# Reviewing a nanobody interface on a Rhizobium MurR/RpiR regulator

A valine just past the end of a helix, with an arginine on one side and two more branched hydrophobic residues on the other, is the landmark of this site. It belongs to a DNA-binding MurR/RpiR family transcriptional regulator from Rhizobium, and the sequence shown may be only one domain of that protein.

Target sequence: MTMKRQISVIQPKNLRDLKNMIAARVVIFNGQSERVIRIALEKPELIAFGTLQSIATECSVAPTTIVRVARLAGFENFADFKAMYRLHLRTIGSGAESPRPSPTSIF

Starting nanobody (VHH): EVQLLESGGGLVQPGGSLRLSCAASGFTIILYGMYWVRQAPGKGPEWVSTIRGFDGTTYYADSVKGRFTISRDNSKNTLYLQMNSLRAEDTAVYYCAKSNGIDGSGPAFYRGQGTLVTVSS

Here is the predicted structure of the unmutated complex.
């Protein structure tokens, strides 16, 4: 019955869970990191397709702030954070509408 | 010293139910955010549910919303997770975790040893 003090980075499965984790205060963004995450939630394509430099410029922060935001959001690095955004856009932006009104079940 | 002790895990068939408990000592649970986090084999920790300190507002991951209910019994200093309509993808070690911040905020987690939930036909 040994309790270990463990600090774990909790990764969201998708962007919706990230939004809920922020609302639940599982993760807290302050100052410049709050500015970054607010813009990233409004414009997910910025993270999905930008570079550290282009994102930093858009958000008016240093590139190190973008890396810190990714780690606060539960990702080991920026590349993994960006990958979640790319998956999100693939899911909604590439015709996430079902191929039919339902998976053929209506018929 | 902060201590969290999870219990209530086990083997259950799909569609079944389990209730997990987390006995807390060394702090008062209503003052902190309390979490359920799960970790499936070979995967990173996944957020499941949160109950905020003080106001008791609850939040759920999309994958469990409508099936799981987080609650607490402040007189027993105990956190619960009622899991209904269990699915194979719910198989994981479930951890109870405490926020660092007294207002129910902050990312630094203390967690217990976990309790294994296996959902298999």
């Amino acid at each position: 019955m040994t309790m270990k003090r463990q600090i774990s980075v909790i990764q969201p499965k998708n962007l919706r869970d990230l939004k809920n984790m922020i609302a639940a205060r599982v993760v807290i963004f302050n100052g410049q990191s709050e500015r970054v995450i607010r813009i990233a939630l409004e414009k997910p394509e910025l993270i999905a397709f930008g570079t550290l430099q282009s994102i930093a410029t858009e958000c008016s922060v240093a590139p190190t702030t973008i890396v810190r935001v990714a780690r606060l959001a539960g990702f080991e690095n920026f590349a993994d954070f960006k990958a979640m955004y790319r998956l999100h856009l693939r899911t909604i932006g590439s015709g996430a509408e079902s191929p039919r009104p339902s998976p053929t079940s209506i018929f | 010293e902060v201590q969290l002790l999870e219990s209530g895990g086990g083997l259950v068939q799909p569609g079944g139910s389990l209730r997990l408990s987390c006995a807390a000592s060394g702090f008062t649970i209503i003052l902190y955010g309390m979490y359920w986090v799960r970790q499936a084999p070979g995967k990173g920790p996944e957020w499941v549910s949160t109950i905020r300190g003080f106001d008791g507002t609850t939040y759920y991951a999309d994958s469990v919303k409508g099936r799981f209910t987080i609650s607490r019994d402040n007189s027993k200093n105990t956190l619960y997770l009622q899991m209904n309509s269990l699915r194979a993808e719910d198989t994981a070690v479930y951890y109870c975790a405490k926020s660092n911040g007294i207002d129910g905020s902050g990312p630094a987690f203390y967690r217990g040893q976990g309790t294994l939930v296996t959902v298999s036909s």

At the start, this valine, target Val26, lies against binder Tyr35 and Trp47. The nanobody's CDR2 covers target Ala23 to Arg25, while CDR3 reaches target Ile10 and Ile28. All structures here are models, and the binding effects estimated from them have not been tested by experiment. Each mutant is made from and compared with the parent sequence, meaning the best design up to that point.

## F109I

Binder Phe109, in CDR3, rests against target Ile10. Swapping it for isoleucine leaves predicted affinity essentially unchanged, and the parent sequence stays. Ile109 only grazes target Arg5 and Gln6, which suggests that the aromatic contact with Ile10 contributes little.

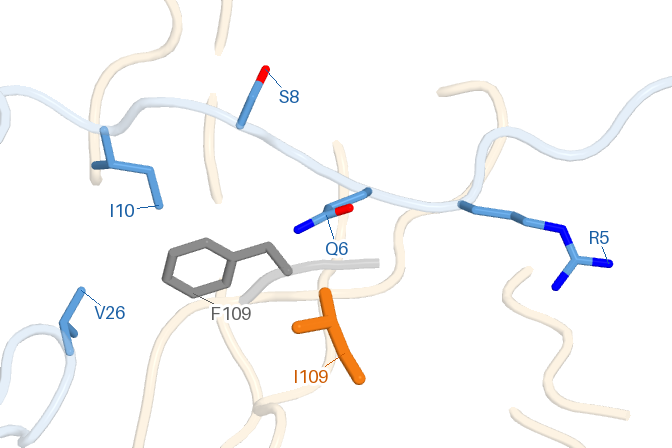
The F109I swap, with the old side chain in gray, the new one in orange, and target Arg5, Gln6 and Ile10 in blue. These views use one predicted model apiece and draw its polar contacts as dashes; some don't hold up in repeat predictions, and the text doesn't count them.

## Y35D

In CDR1, aspartate replaces Tyr35, whose ring lies on target Val26. Computed binding goes down. The mutant has no reliable modeled pose, but a carboxylate beside valine would plausibly shed water without gaining a polar partner.

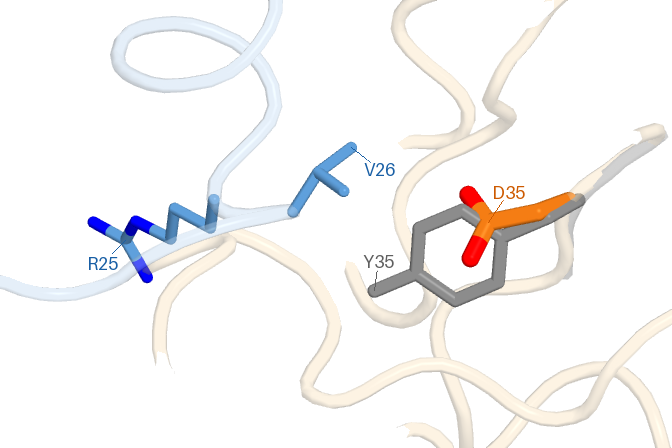
Y35D laid onto the parent's pose, beside target Arg25 and Val26.

## T50N and F109E

This mutant puts asparagine at CDR2 Thr50, which touches target Ala24, and glutamate at Phe109, which touches target Ile10. The result is a predicted loss. The complex cannot be placed with confidence, and either swap could be responsible, since both bring more polar groups to nonpolar contacts.

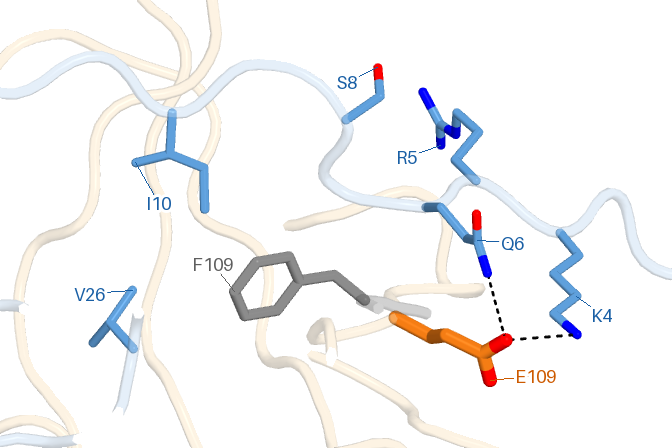
F109E with target Arg5, Gln6, Ser8 and Ile10.

## T50Y

Binder Thr50 now changes alone, trading its compact contact with target Ala24 for a tyrosine ring. The swap is computed to be unfavorable. No dependable pose emerges, though a reasonable inference is that the end of the target helix leaves too little room for a ring.

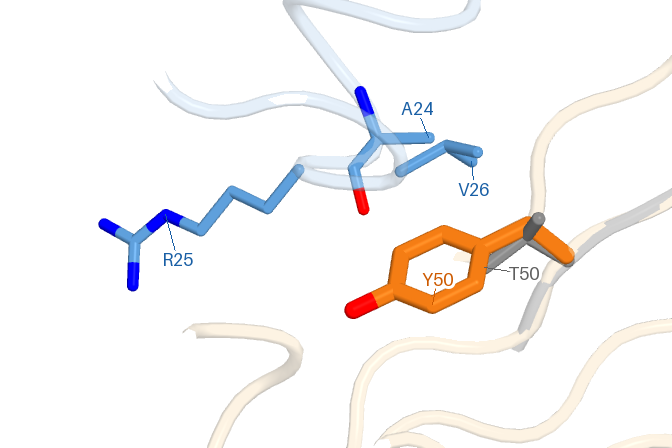
T50Y overlaid on the parent's pose, with target Ala24, Arg25 and Val26.

## Y59K and G106N

CDR2 Tyr59 lies across target Ala23 and Ala24 and hydrogen bonds to the Ala23 backbone, while CDR3 Gly106 just brushes target Val26. With lysine and asparagine in their respective places, predicted affinity decreases. The new contacts are uncertain. Lysine probably cannot reproduce the tyrosine's flat surface and hydroxyl, but losing a flexible glycine may also matter.

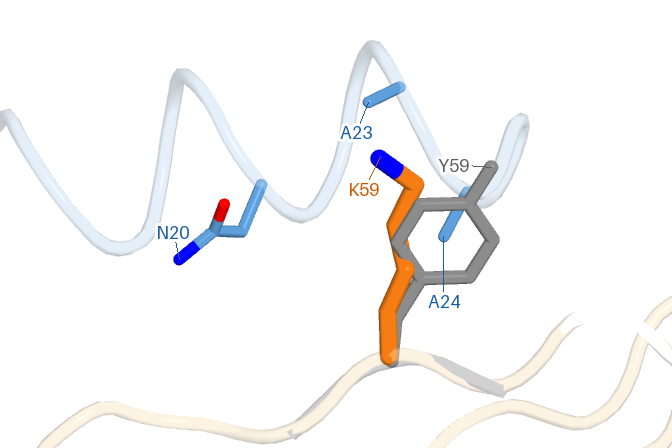
Y59K superimposed on the parent's pose, near target Asn20, Ala23 and Ala24.

## R52E and S105G

CDR2 Arg52 sits against target Arg25, bringing like charges together, and CDR3 Ser105 touches target Ile28. When the first becomes glutamate and the second glycine, computed binding falls. There is no trustworthy pose to explain why. Charge reversal might be expected to help, but any benefit may be outweighed by lost packing or a looser CDR3.

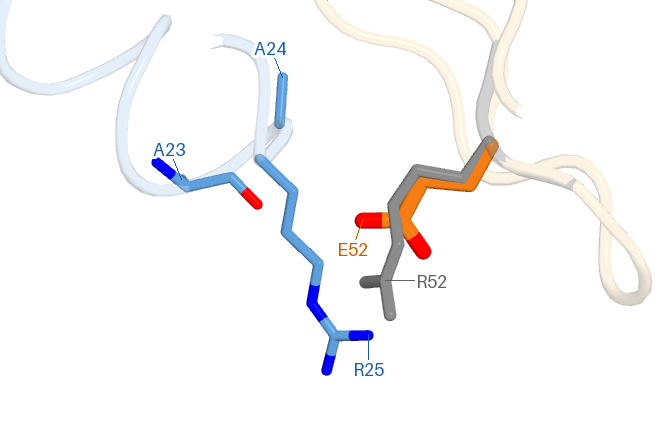
R52E laid onto the parent's pose, with target Ala23, Ala24 and Arg25.

## P107N and F109L

Two CDR3 residues change: Pro107, which only skims target Val26, becomes asparagine, and Phe109, on target Ile10, becomes leucine. The pair gives a predicted gain, and this mutant becomes the parent sequence.

Asn107 hydrogen bonds to the backbone of target Ile28, and Leu109 forms a backbone-to-backbone hydrogen bond with target Ile7. Binder Tyr35 also gains a bond to the backbone of target Arg25. Asparagine offers hydrogen-bond donors that proline lacks, and CDR3 seems to settle against the target's main chain, although this mutant does not separate the two swaps.

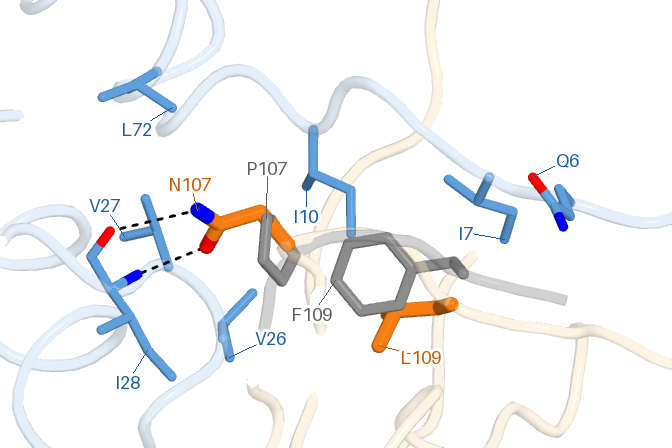
P107N and F109L among target Ile7, Ile10, Val26, Val27 and Ile28.

## L109Y and Y110W

Tyrosine replaces Leu109, the backbone partner of target Ile7, and tryptophan replaces its CDR3 neighbor Tyr110, which leans on target Arg5. Together they are computed to be unfavorable. Tyr109 keeps the backbone bond and adds packing against target Ile7 and Ile10, while Trp110 meets target Lys4. Binder Lys43 also comes near target Lys13, a possible source of repulsion, but the contacts give no clear explanation.

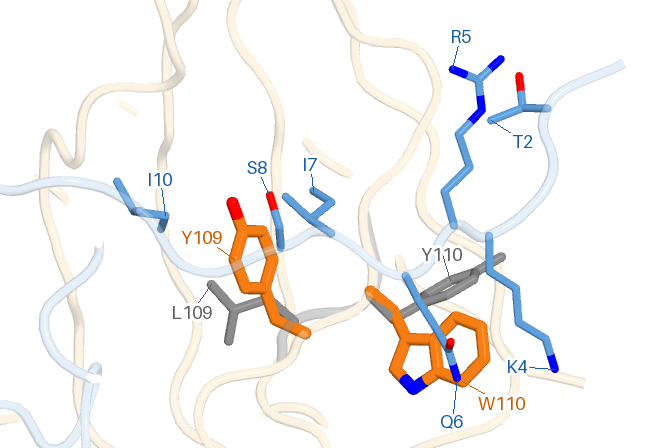
L109Y and Y110W alongside target Lys4, Arg5, Ile7 and Ile10.

## R52Y and Y110W

The same swap of Tyr110, next to target Arg5, is now paired with tyrosine in place of Arg52, next to target Arg25. Predicted affinity increases, and both swaps are carried forward.

Tyr52 keeps the packing against target Arg25 and adds a hydrogen bond to it. Trp110 stays on target Arg5, and binder Ala108 picks up target Gln6. Replacing a repelling charge with a neutral hydrogen-bonding ring is a likely benefit, though a contribution from Trp110 cannot be excluded.

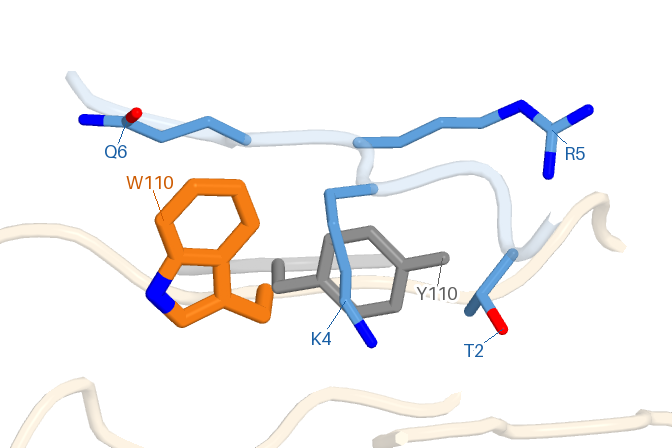
Y110W with target Thr2, Lys4, Arg5 and Gln6.

## Y52W

Binder Tyr52, which both contacts and hydrogen bonds to target Arg25, is enlarged to tryptophan. This brings a predicted loss. Trp52 still lies against the arginine but makes no hydrogen bond, and binder Trp110 loses target Arg5. An aromatic surface alone appears insufficient, so the tyrosine's hydroxyl or smaller size probably matters.

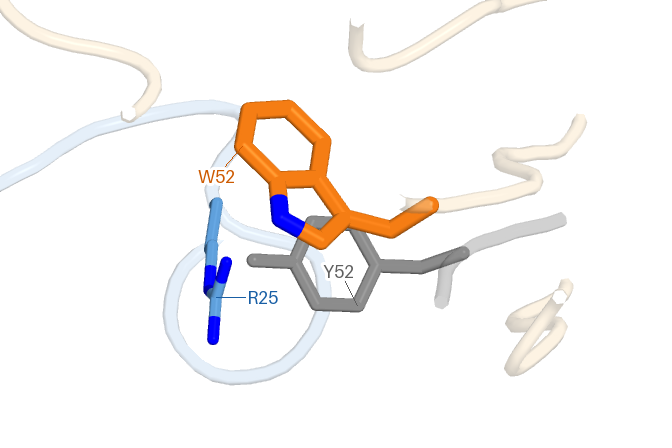
Y52W next to target Arg25.

## T50L and L109W

Both swaps add bulk: leucine for Thr50, beside target Ala24, and tryptophan for Leu109, bonded to the backbone of target Ile7. Computed binding goes down sharply. The mutant has no credible pose. Crowding at binder position 50 would agree with T50Y, but the large indole could also disturb CDR3.

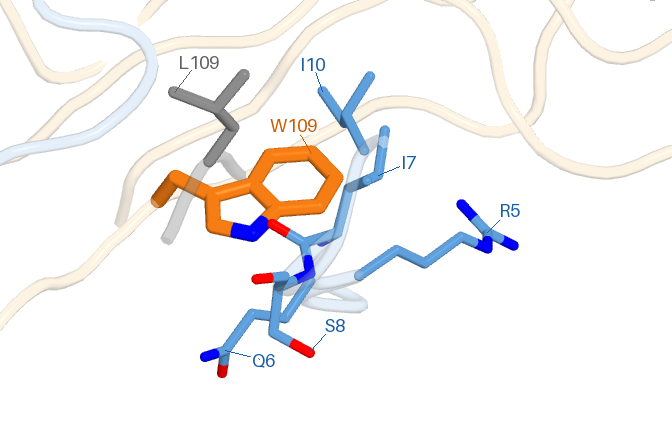
L109W overlaid on the parent's pose, near target Gln6, Ile7 and Ile10.

## Y52E and A108L

Glutamate takes over from Tyr52, the hydrogen-bond partner of target Arg25, while leucine replaces CDR3 Ala108, which touches target Gln6. The predicted loss is large, and the binding geometry is unresolved. Removing the ring and crowding the glutamine are both possible causes. Neither mutant containing Glu52 is favored, although each carries a second swap.

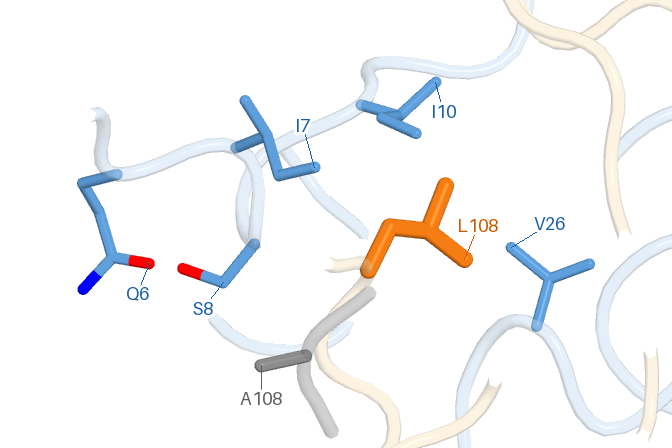
A108L with target Gln6, Ile7, Ser8, Ile10 and Val26.

## N107P

In the parent sequence, Asn107 nestles against target Val27 and Ile28 and bonds to the Ile28 backbone. Restoring proline lowers predicted affinity. Pro107 makes only glancing contact with target Ile7 and Ser8, binder Tyr52 loses its bond to target Arg25, and binder Ala108 leaves target Gln6. This single swap supports a role for Asn107 itself, probably as an anchor that also steadies other contacts.

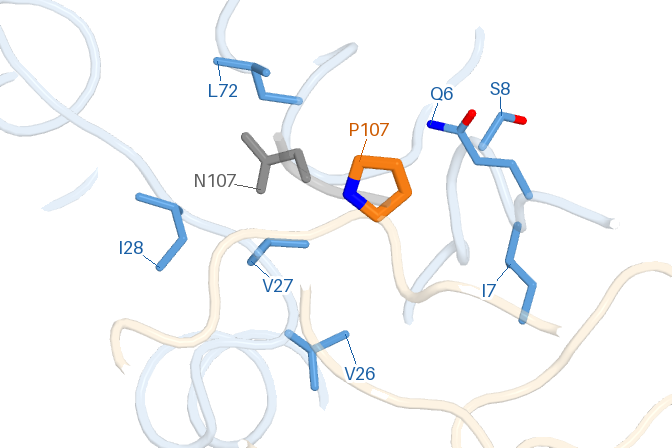
N107P with target Ile7, Ser8, Val27 and Ile28.

## Y35M and Y52W

Binder Tyr35 now bonds to the backbones of target Ala24 and Arg25 as well as touching Val26. It becomes methionine, while Tyr52, bonded to target Arg25, becomes tryptophan. The combination is computed to be unfavorable.

Both new residues keep the packing but lack the hydrogen bonds. CDR3 gains contact with target Ile7 and loses contacts with Val27, Gln6 and Arg5. Because Y52W is a predicted loss alone, the effect of methionine remains open.

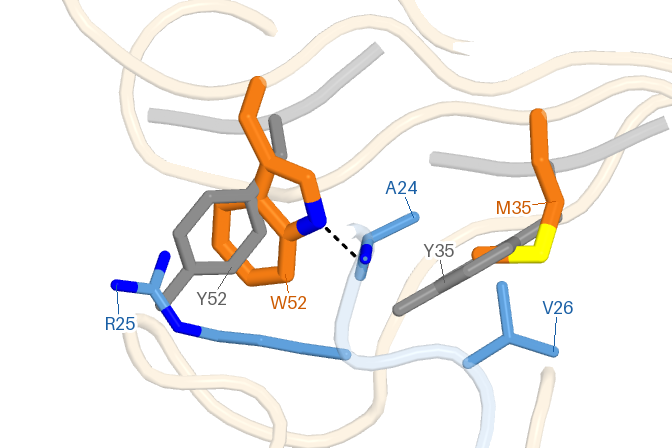
Y35M and Y52W around target Ala24, Arg25 and Val26.

## Y35S

Serine replaces Tyr35, removing the ring that covers target Val26 and carries a hydroxyl to the Ala24 and Arg25 backbones. Computed binding goes up, making this mutant the parent sequence.

Ser35 scarcely reaches target Val26, but binder Thr50 now packs against that valine, and framework Asp62 gains a hydrogen bond to target Asn14. A small neutral residue may let the nanobody seat better without the burial cost suspected for aspartate. The tyrosine's hydrogen bonds are evidently dispensable in the model.

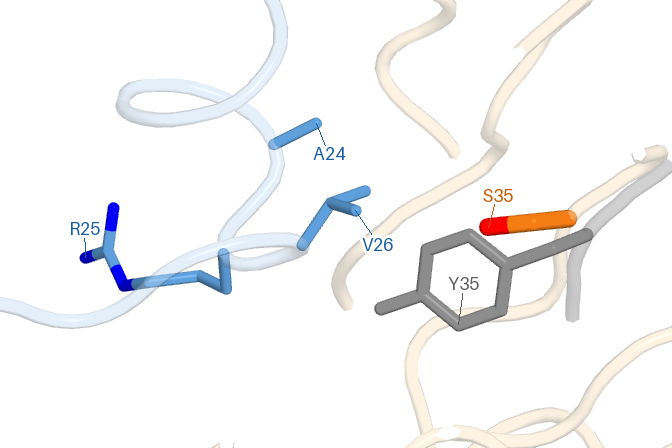
Y35S beside target Ala24, Arg25 and Val26.

## Y52R and N107P

Two starting residues return: arginine for Tyr52, which lies on target Arg25, and proline for Asn107, which touches target Val27 and bonds to the Ile28 backbone. Predicted affinity decreases steeply. Arg52 contacts target Ala24 instead, Pro107 finds no lasting partner, and binder Trp110 reaches target Lys4. The drop exceeds that of N107P alone, hinting that Tyr52 also matters, though the parent sequences differ.

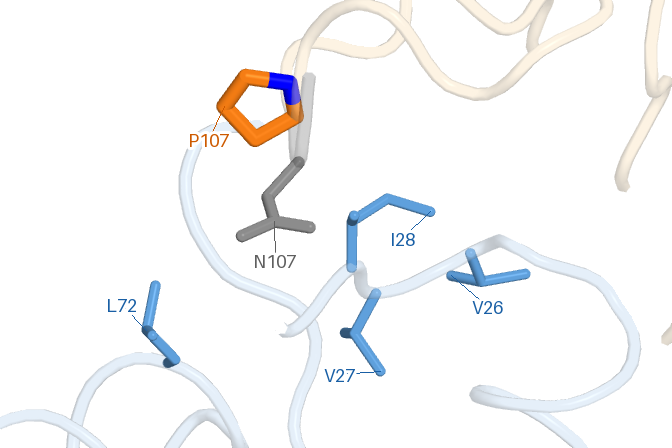
N107P with target Val26, Val27, Ile28 and Leu72.

## L109V

Binder Leu109, paired through its backbone with target Ile7, is shortened to valine. A large predicted loss follows, and the parent sequence is kept. Val109 retains the bond and packs against target Ile7 and Ile10, while framework Pro45 gains a backbone bond with target Gln11. These contacts do not explain the result. Branching close to the backbone might strain this arrangement of CDR3, but similarly branched isoleucine is neutral in the starting design.

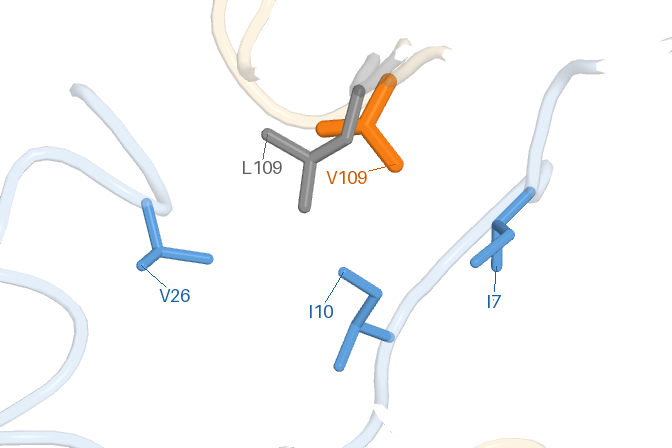
L109V near target Ile7, Ile10 and Val26.

## The design with Y35S, R52Y, P107N, F109L and Y110W

The best design overall is: EVQLLESGGGLVQPGGSLRLSCAASGFTIILYGMSWVRQAPGKGPEWVSTIYGFDGTTYYADSVKGRFTISRDNSKNTLYLQMNSLRAEDTAVYYCAKSNGIDGSGNALWRGQGTLVTVSS

Its predicted binding is far stronger than that of the starting nanobody, and its interface is modeled with confidence.

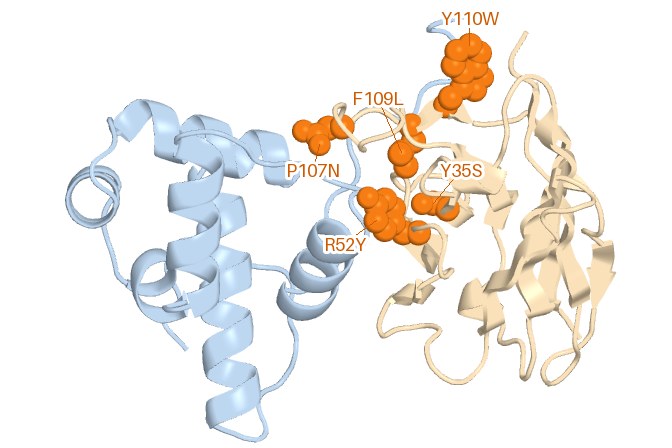
The whole final complex, with the target in pale blue, the binder in pale orange, and side chains that differ from the start as orange spheres.

## What this target wants from a binder

The predictions favor a binder that hydrogen bonds to the target's exposed backbone: Asn107 to target Ile28, Tyr59 to target Ala23, and the main chains of Leu109 and Arg111 to target Ile7 and Arg5. The framework supplies much of the remaining surface, although no swap tests it. Binder Trp47 covers target Asp17, Asn20, Met21 and Val26, binder Val37 and Pro45 meet target Ile7, and binder Asp62 forms a salt bridge with target Arg16.

Around target Ala24 to Val26, the models prefer a small neutral serine at binder position 35, a compact threonine at 50, and tyrosines at 52 and 59. In CDR3 they favor asparagine at 107 and leucine at 109. Trp110 is carried along, but its own value is unproven.

The single swaps argue against aspartate at 35, a bulky ring at 50, tryptophan at 52, proline at 107 and valine at 109. Paired swaps also cast doubt on either charge at 52 and on extra bulk at 108 or 109. Added hydrophobic contact with target Ile7 and Ile10 is not enough for a predicted gain, so the backbone bonds and a close fit around target Val26 are the better guides.